# Changes to a minibinder against a DUF296 protein

The target was a DUF296 domain-containing protein from Bacteroidota: MLSTVGEVKNYVIIFAKGDEAVSGMTEFAQKYNVKSGHYQAIGDALHIELGWFDYKRKEFLVIDVDSSEVTSFTGDLVWYKNKPVAHTHMTTSLRDGSVKGGHLLQLIVGPTLEVFVTVEPTPLYKKLDEEFNAGLIDPDLKK

The starting design was a 72-residue minibinder: MKIIGEDGIITEIDLQNGNTLRVRTSKFDDDDDDDEDAVTEDVFLEDYPGDSYAELIQIAFDRVDEARAARQ

The two are predicted to dock like this:
Amino acid sequence: MLSTVGEVKNYVIIFAKGDEAVSGMTEFAQKYNVKSGHYQAIGDALHIELGWFDYKRKEFLVIDVDSSEVTSFTGDLVWYKNKPVAHTHMTTSLRDGSVKGGHLLQLIVGPTLEVFVTVEPTPLYKKLDEEFNAGLIDPDLKK
Amino acid sequence: MKIIGEDGIITEIDLQNGNTLRVRTSKFDDDDDDDEDAVTEDVFLEDYPGDSYAELIQIAFDRVDEARAARQ
Repeated sequence: MLSTVGEVKNYVIIFAKGDEAVSGMTEFAQKYNVKSGHYQAIGDALHIELGWFDYKRKEFLVIDVDSSEVTSFTGDLVWYKNKPVAHTHMTTSLRDGSVKGGHLLQLIVGPTLEVFVTVEPTPLYKKLDEEFNAGLIDPDLKK
Repeated sequence: MKIIGEDGIITEIDLQNGNTLRVRTSKFDDDDDDDEDAVTEDVFLEDYPGDSYAELIQIAFDRVDEARAARQ
């Protein structure tokens, strides 16, 4: 019988108007040495850049969304090339109730984005997957 | 942005007037009257030409950590 060693830690991050969420999550992970975390959020955005990964071109197609309601925001924090990476997928709703979603590239907050973070004791790391030209979590990596 | 941890420590990071990055730590009791426990550090952007906003945030974190250590 095996058990996990270490403790789970919880944080709440409240972003204010004008803050950028991707860099904010990254700097949080750097400061608190978060090597394995996950989070969810709701809130509001003044501007969002979303990506859809085009496997044939191996690049993101970018979708810009102006003022909207962040209805889902889920991601993880792991390390890749000695730096934390915040990997978020989200949905956001527009004035008419339509929804756009994708891989989060940038989110300018306004008036608030409320993120609840769980930090796991076991570190996770990414490795470049050459087929997709993307950093993917590899649970067997130690660094 | 404002980071709230389980230990009741709140860390706030704000850009003041476009030229000063202010980082403040305090305890999660929402009382402004508890100034003795708060640590505030200002990082003036002009002192760090060429650093990105992310690098300035890290400098501000380091400043607050140093100031808190000096109070012990």

The site comprised a target strand running from K9 to F15, the loop residues V8 and D19, and a helical stretch from S23 to Y32. Every structure and every effect on binding described here came from computation, not experiment.

Each step was compared with the reference, the best design up to that point, and changes were carried forward only when they improved on it. The first reference was the starting design, which had no reliably modelled position on the target.

## Step 1: M1→Q/F61→W

M1→Q/F61→W appeared to lower predicted affinity. It put a polar side chain at the start of the binder's first strand and a larger ring on its helix. Neither design docked convincingly, so there were no contacts to explain the drop.

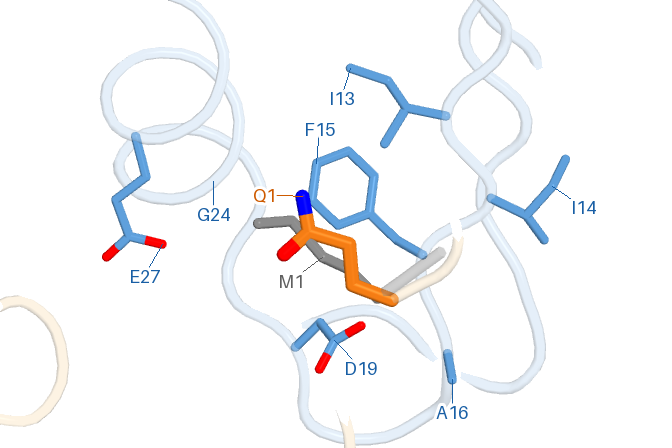
M1→Q near target I13, F15, D19 and G24, with the old side chain gray, the new one orange and target residues blue. Dashes in these pictures mark polar contacts in a single prediction; only those that persist from model to model count as bonds in the text.

## Step 2: I57→G/Q58→M

The I57→G/Q58→M variant was predicted to bind worse. Both changes lay in the binder's helix, which glycine could have destabilized, but with neither design reliably placed this remained a guess.

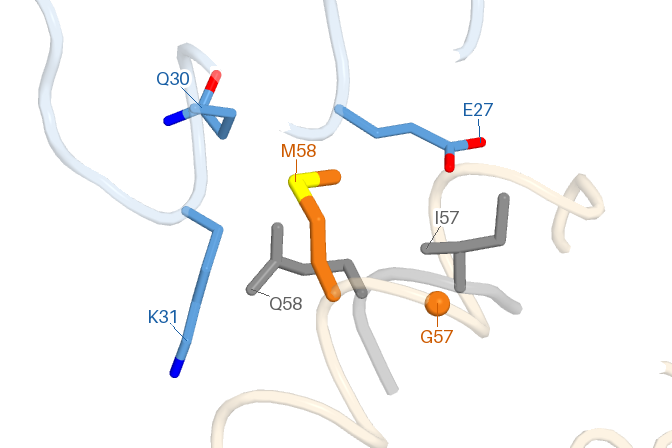
I57→G and Q58→M with target E27, Q30 and K31.

## Step 3: E6→D/A54→S

For E6→D/A54→S, the prediction was better binding, and the variant became the reference. A well-defined complex now emerged. Binder D6, in the loop after the first strand, packed against target N10 and hydrogen-bonded to its backbone, both from its own main chain and through a further bond. S54, on the helix, grazed target E27. The shorter acid may have suited the loop, though either change could have been responsible.

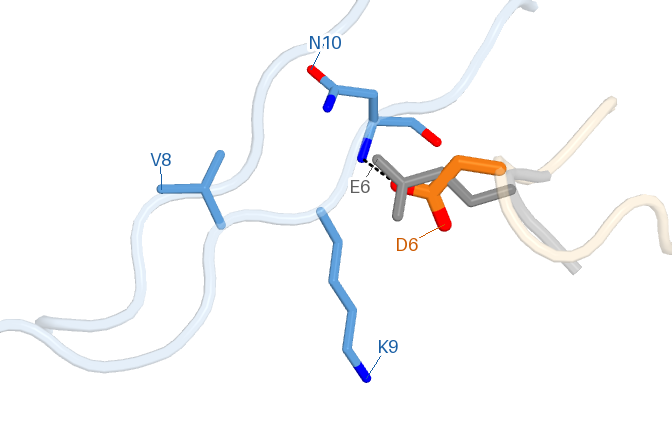
E6→D with target V8, K9 and N10.

## Step 4: K2→E/I3→V/S54→K

Predicted affinity after K2→E/I3→V/S54→K fell sharply, and the docking became uncertain. In the reference, binder K2 paired its backbone with target I14, I3 nestled against target I13, F28 and Y32, and S54 lay at the edge of target E27. Valine might have underfilled that hydrophobic patch, but two charge changes accompanied it.

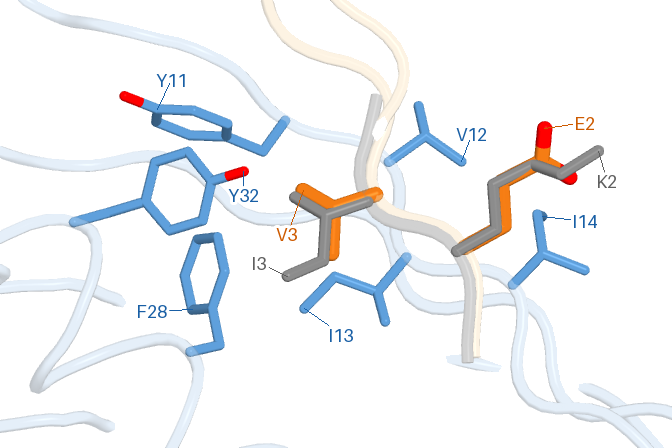
I3→V and K2→E with target I13, I14, F28 and Y32.

## Step 5: I3→T

I3→T appeared to leave predicted affinity far lower, with no dependable binding mode. Threonine kept the branching of isoleucine but was smaller and polar. This single change suggested that target I13, F28 and Y32 needed a substantial nonpolar partner, consistent with the valine result.

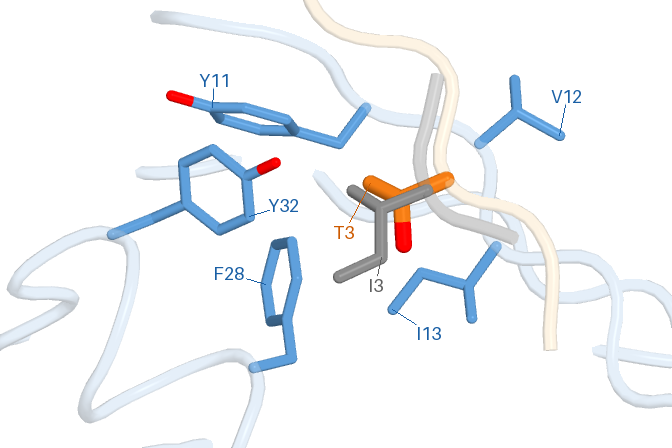
I3→T with target I13, F28 and Y32.

## Step 6: K2→H/D6→T

The K2→H/D6→T variant was expected to bind much worse, and it no longer docked convincingly. These binder positions had held the two ends of the paired segment, against target I14 and N10. Branched threonine may have strained the loop, but its effect could not be separated from that of histidine.

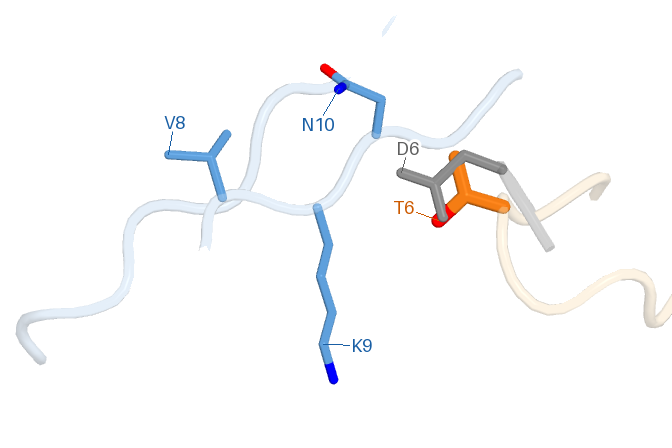
D6→T with target V8, K9 and N10.

## Step 7: I10→V

For I10→V, the prediction was about the same binding, so the reference stood. Neither side chain at this position in the binder's second strand made lasting contact with the target. Extra packing elsewhere, of binder M1 on target I13 and binder S54 on target E27, brought no clear benefit.

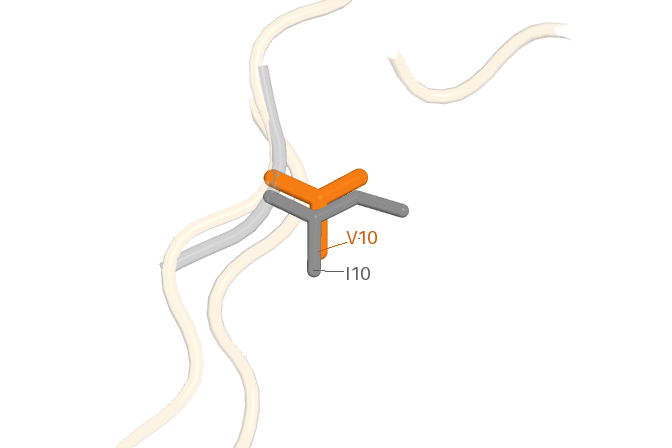
I10→V, with no target residue near enough to draw.

## Step 8: I4→L/F61→T

Computed affinity after I4→L/F61→T was greatly reduced, and the complex became ill-defined. Binder I4 had paired its backbone with target V12, while F61 lay against target K31. Leucine favors strands less than isoleucine does, and threonine offers little surface to a lysine's aliphatic stem. Either could have contributed.

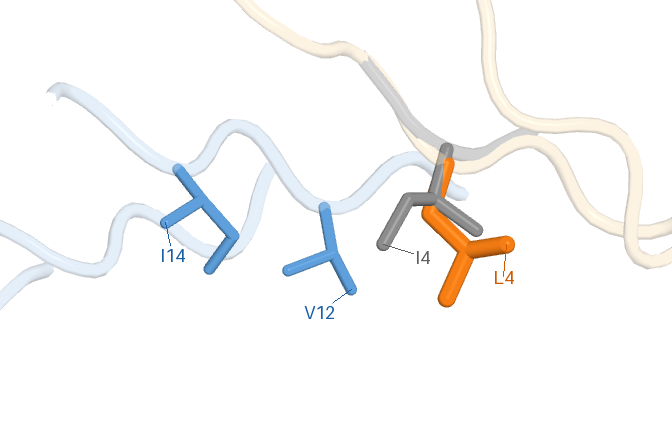
I4→L with target V12 and I14.

## Step 9: K2→V/D6→G

K2→V/D6→G seemed to leave predicted affinity where it was, and it was not kept. Binder V2 and G6 retained the main-chain bonds to target I14 and N10. The aspartate's packing and additional bond to N10 disappeared, while binder S54 packed on target E27. Apparently neither original side chain was indispensable, although step 6 had shown that not every replacement pair was tolerated.

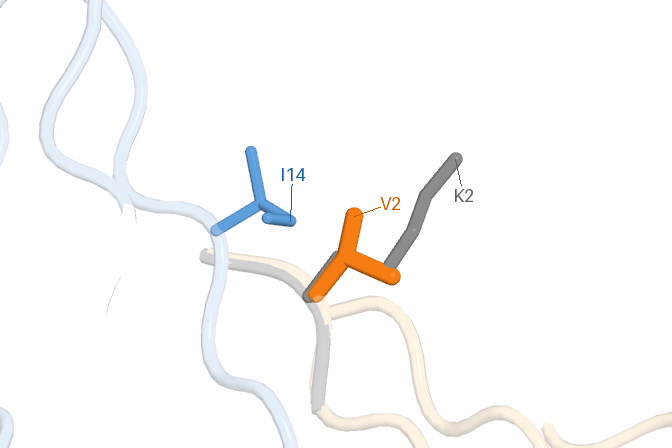
K2→V beside target I14.

## Step 10: G5→A/E66→A

The G5→A/E66→A variant was predicted to bind better and became the reference. Binder G5 had only brushed target N10 and Y11, whereas A5 packed against target Y11 and Y32. Binder I4 also gained packing on target V12. Helix position 66 stayed clear of the target throughout. A methyl group meeting aromatic rings was the most visible explanation, though the second alanine might have helped by stabilizing the helix.

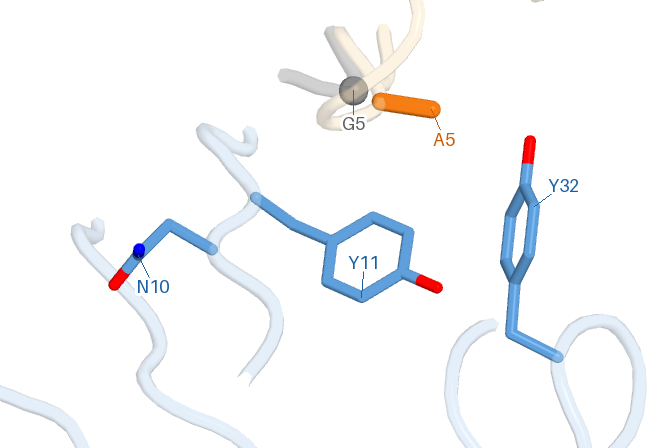
G5→A with target N10, Y11 and Y32.

## Step 11: I57→V

For I57→V, the prediction was stronger binding, and the change was carried forward. Both side chains packed from the binder's helix onto target E27, so the contacts did not explain the gain. Perhaps valine fitted more comfortably while preserving nonpolar surface that the glycine of step 2 lacked.

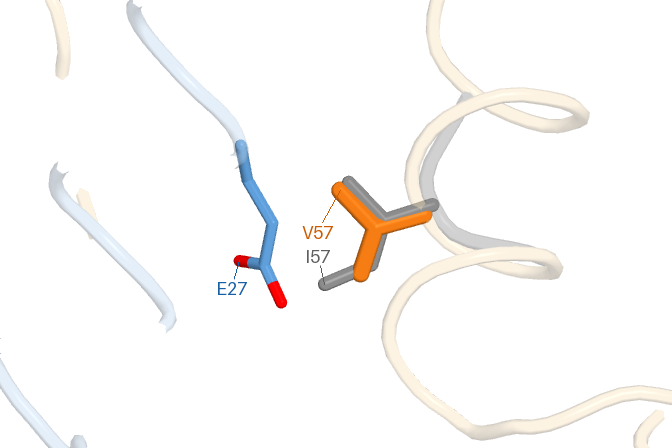
I57→V beside target E27.

## Step 12: V57→I/D65→Y

Modelled affinity after V57→I/D65→Y dropped steeply, and no reliable complex remained. Binder V57 had packed on target E27, and D65 had formed a salt bridge with target K31. Since the step 10 design docked well with isoleucine, the tyrosine was the likely cause, replacing the lysine's charge partner with a bulky neutral ring.

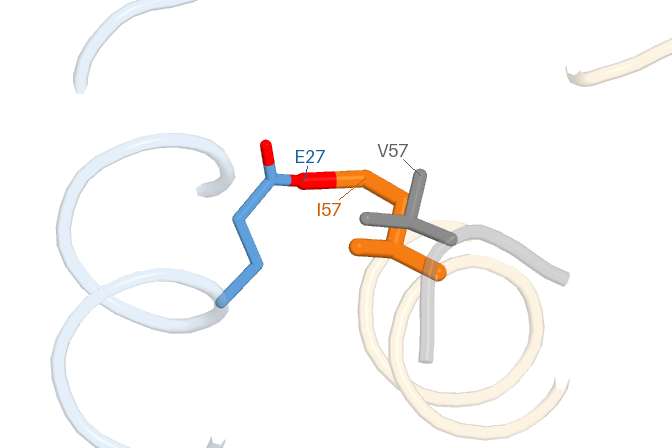
V57→I beside target E27.

## Step 13: E41→V

E41→V appeared to leave predicted affinity much lower, with the binder's placement uncertain. E41, in the binder's fourth strand, had made no persistent target contact, so no lost interaction accounted for this. An effect on the fold or on longer-range electrostatics was possible.

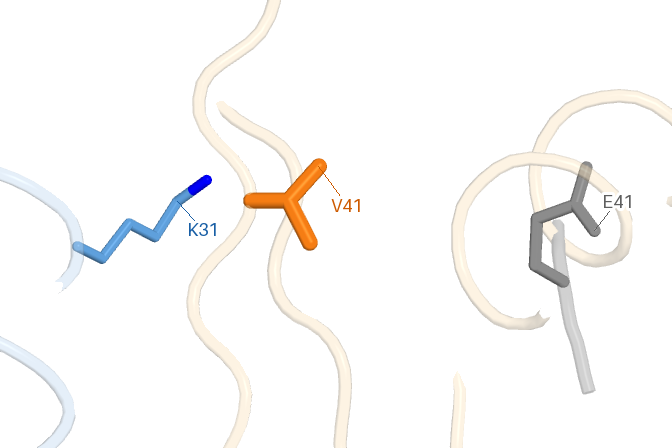
E41→V, overlaid on the reference complex, with target K31.

## Step 14: F28→I/V39→S

The F28→I/V39→S variant was predicted to bind far worse. Neither binder position, in a loop and the fourth strand respectively, engaged the target before or after. Yet binder Q58 lost its hydrogen bond to the target E27 backbone and its packing on target Q30. Binder A5 also left target Y32, while D6 gained packing on target N10. Shrinking two hydrophobic residues may have shifted the scaffold supporting the interface.

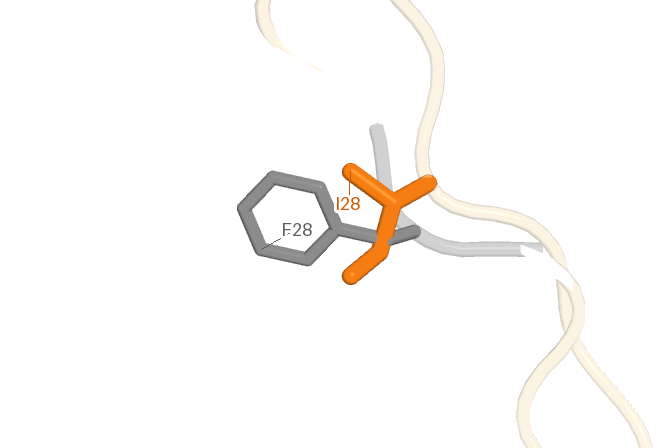
Binder F28→I, with no target residue near enough to draw.

## Step 15: K2→E/D65→E

For K2→E/D65→E, the prediction was much weaker binding. Binder E2 kept the backbone bond to target I14, E65 kept the salt bridge to target K31, and D6 added packing on target N10, so the contacts left the loss unexplained. Glutamate at position 2 had also featured in step 4 and might have been unfavorable on this already acidic binder, but it was never tested alone.

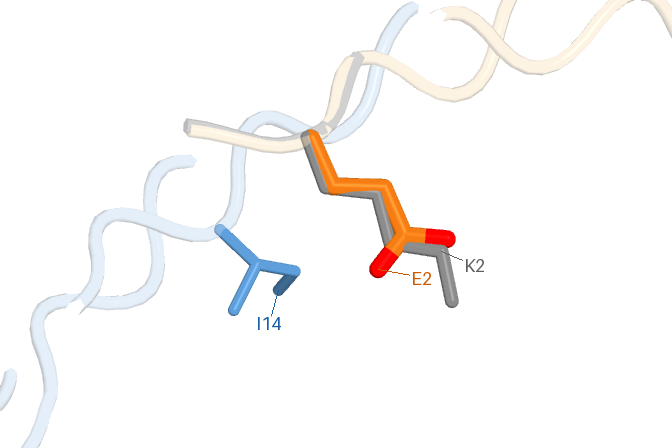
K2→E beside target I14.

## Step 16: M1→L

Predicted affinity after M1→L was reduced. Binder M1 had packed against target I13, F15 and G24, with its backbone hydrogen-bonded to target D19. Leucine retained the bond and the F15 contact but lost I13 and G24. Methionine's long, flexible, nonpolar chain probably followed this surface better, which also fitted the decline with glutamine in step 1.

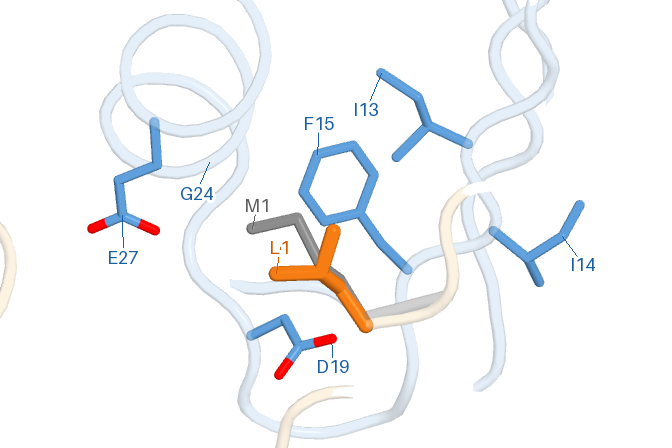
M1→L with target I13, F15, D19 and G24.

## Step 17: S26→W/D51→L/R68→Y

S26→W/D51→L/R68→Y appeared to raise predicted affinity, making this variant the reference. The positions lay in the binder's third strand, a loop and the helix, and none held a target contact before or after. Binder D6 gained packing on target N10 and A5 lost target Y32, but both shifts had also occurred in step 14. The benefit was presumably indirect and could not be assigned to one change.

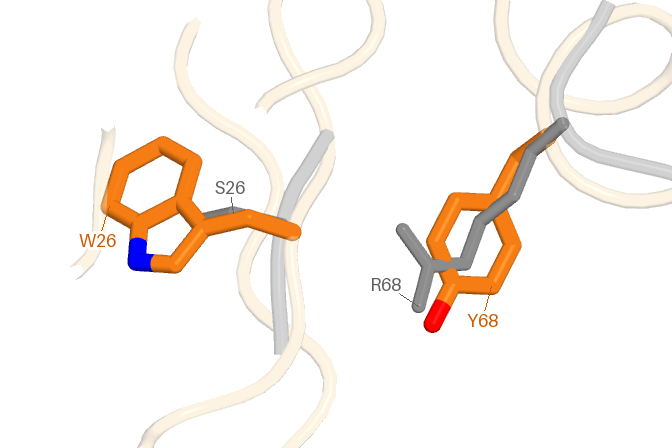
S26→W and R68→Y, with no target residue near enough to draw.

## Step 18: D37→N/Y53→R

The D37→N/Y53→R variant was expected to bind about equally and was not adopted. Binder loop position 37 stayed off the target. On the helix, Y53 had just reached target E27, while R53 made no lasting contact. A positive charge near that glutamate did not produce a salt bridge.

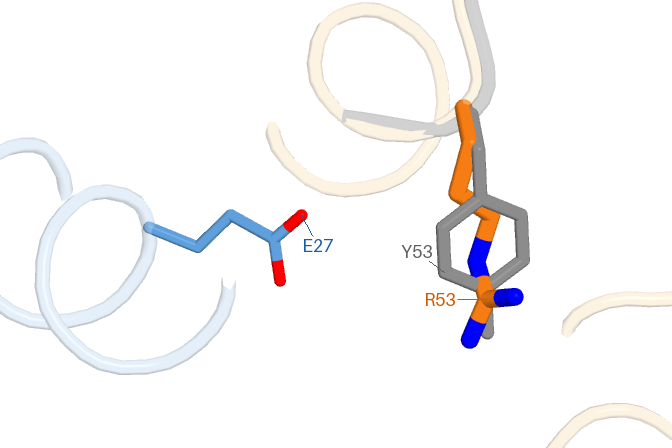
Y53→R near target E27.

## Step 19: F44→K

For F44→K, the prediction was essentially unchanged binding, and the reference stood. Neither residue at this position in the binder's fourth strand engaged the target, which probably explained the tolerance of such different chemistry.

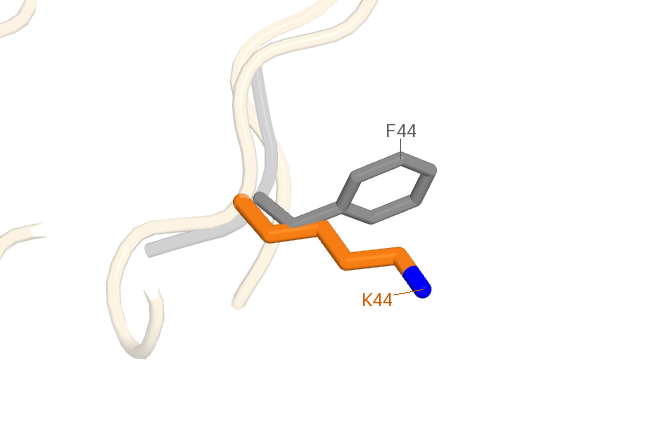
F44→K, with no target residue near enough to draw.

## The final design and what the target wanted

The best design was that of step 17: MKIIADDGIITEIDLQNGNTLRVRTWKFDDDDDDDEDAVTEDVFLEDYPGLSYSELVQIAFDRVDAAYAARQ

It carried E6→D/A54→S, G5→A/E66→A, I57→V and S26→W/D51→L/R68→Y. Its modelled interface was well defined, and its predicted binding was far better than that of the start.

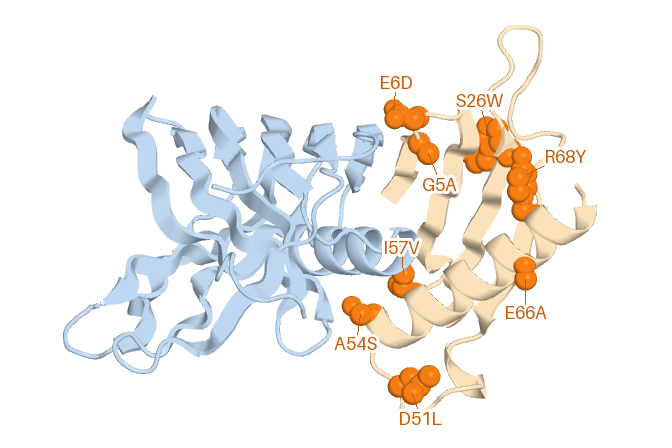
The final complex, with the target pale blue, the binder pale orange and side chains that differ from the start as orange spheres.

The predictions favored a binder that extended the target's sheet, with binder positions 2, 4 and 6 pairing their backbones with target I14, V12 and N10. Along this strand they preferred flexible methionine at 1 against target F15 and G24, isoleucine at 3 against target I13, F28 and Y32, and isoleucine at 4 on target V12. The small alanine at 5 covered target Y11. Lysine at 2 with aspartate at 6 did about as well as valine with glycine.

Against the target's helix, the favored design combined polar and nonpolar groups. Binder S54 hydrogen-bonded to target E27, and V57 and F61 packed on it. Binder Q58 bonded to the E27 backbone and rested on target Q30. Target K31 was met by binder T11 and the F61 ring, with the D65 carboxylate pairing its charge.

The predictions argued most directly against a small polar residue at binder position 3, leucine at 1, valine at 41 and tyrosine at 65. Glutamate at 2 and replacements of F61 were suspect, though tested only in combination. Positions outside the interface also called for care: some tolerated change, but others shifted predicted binding substantially without touching the target.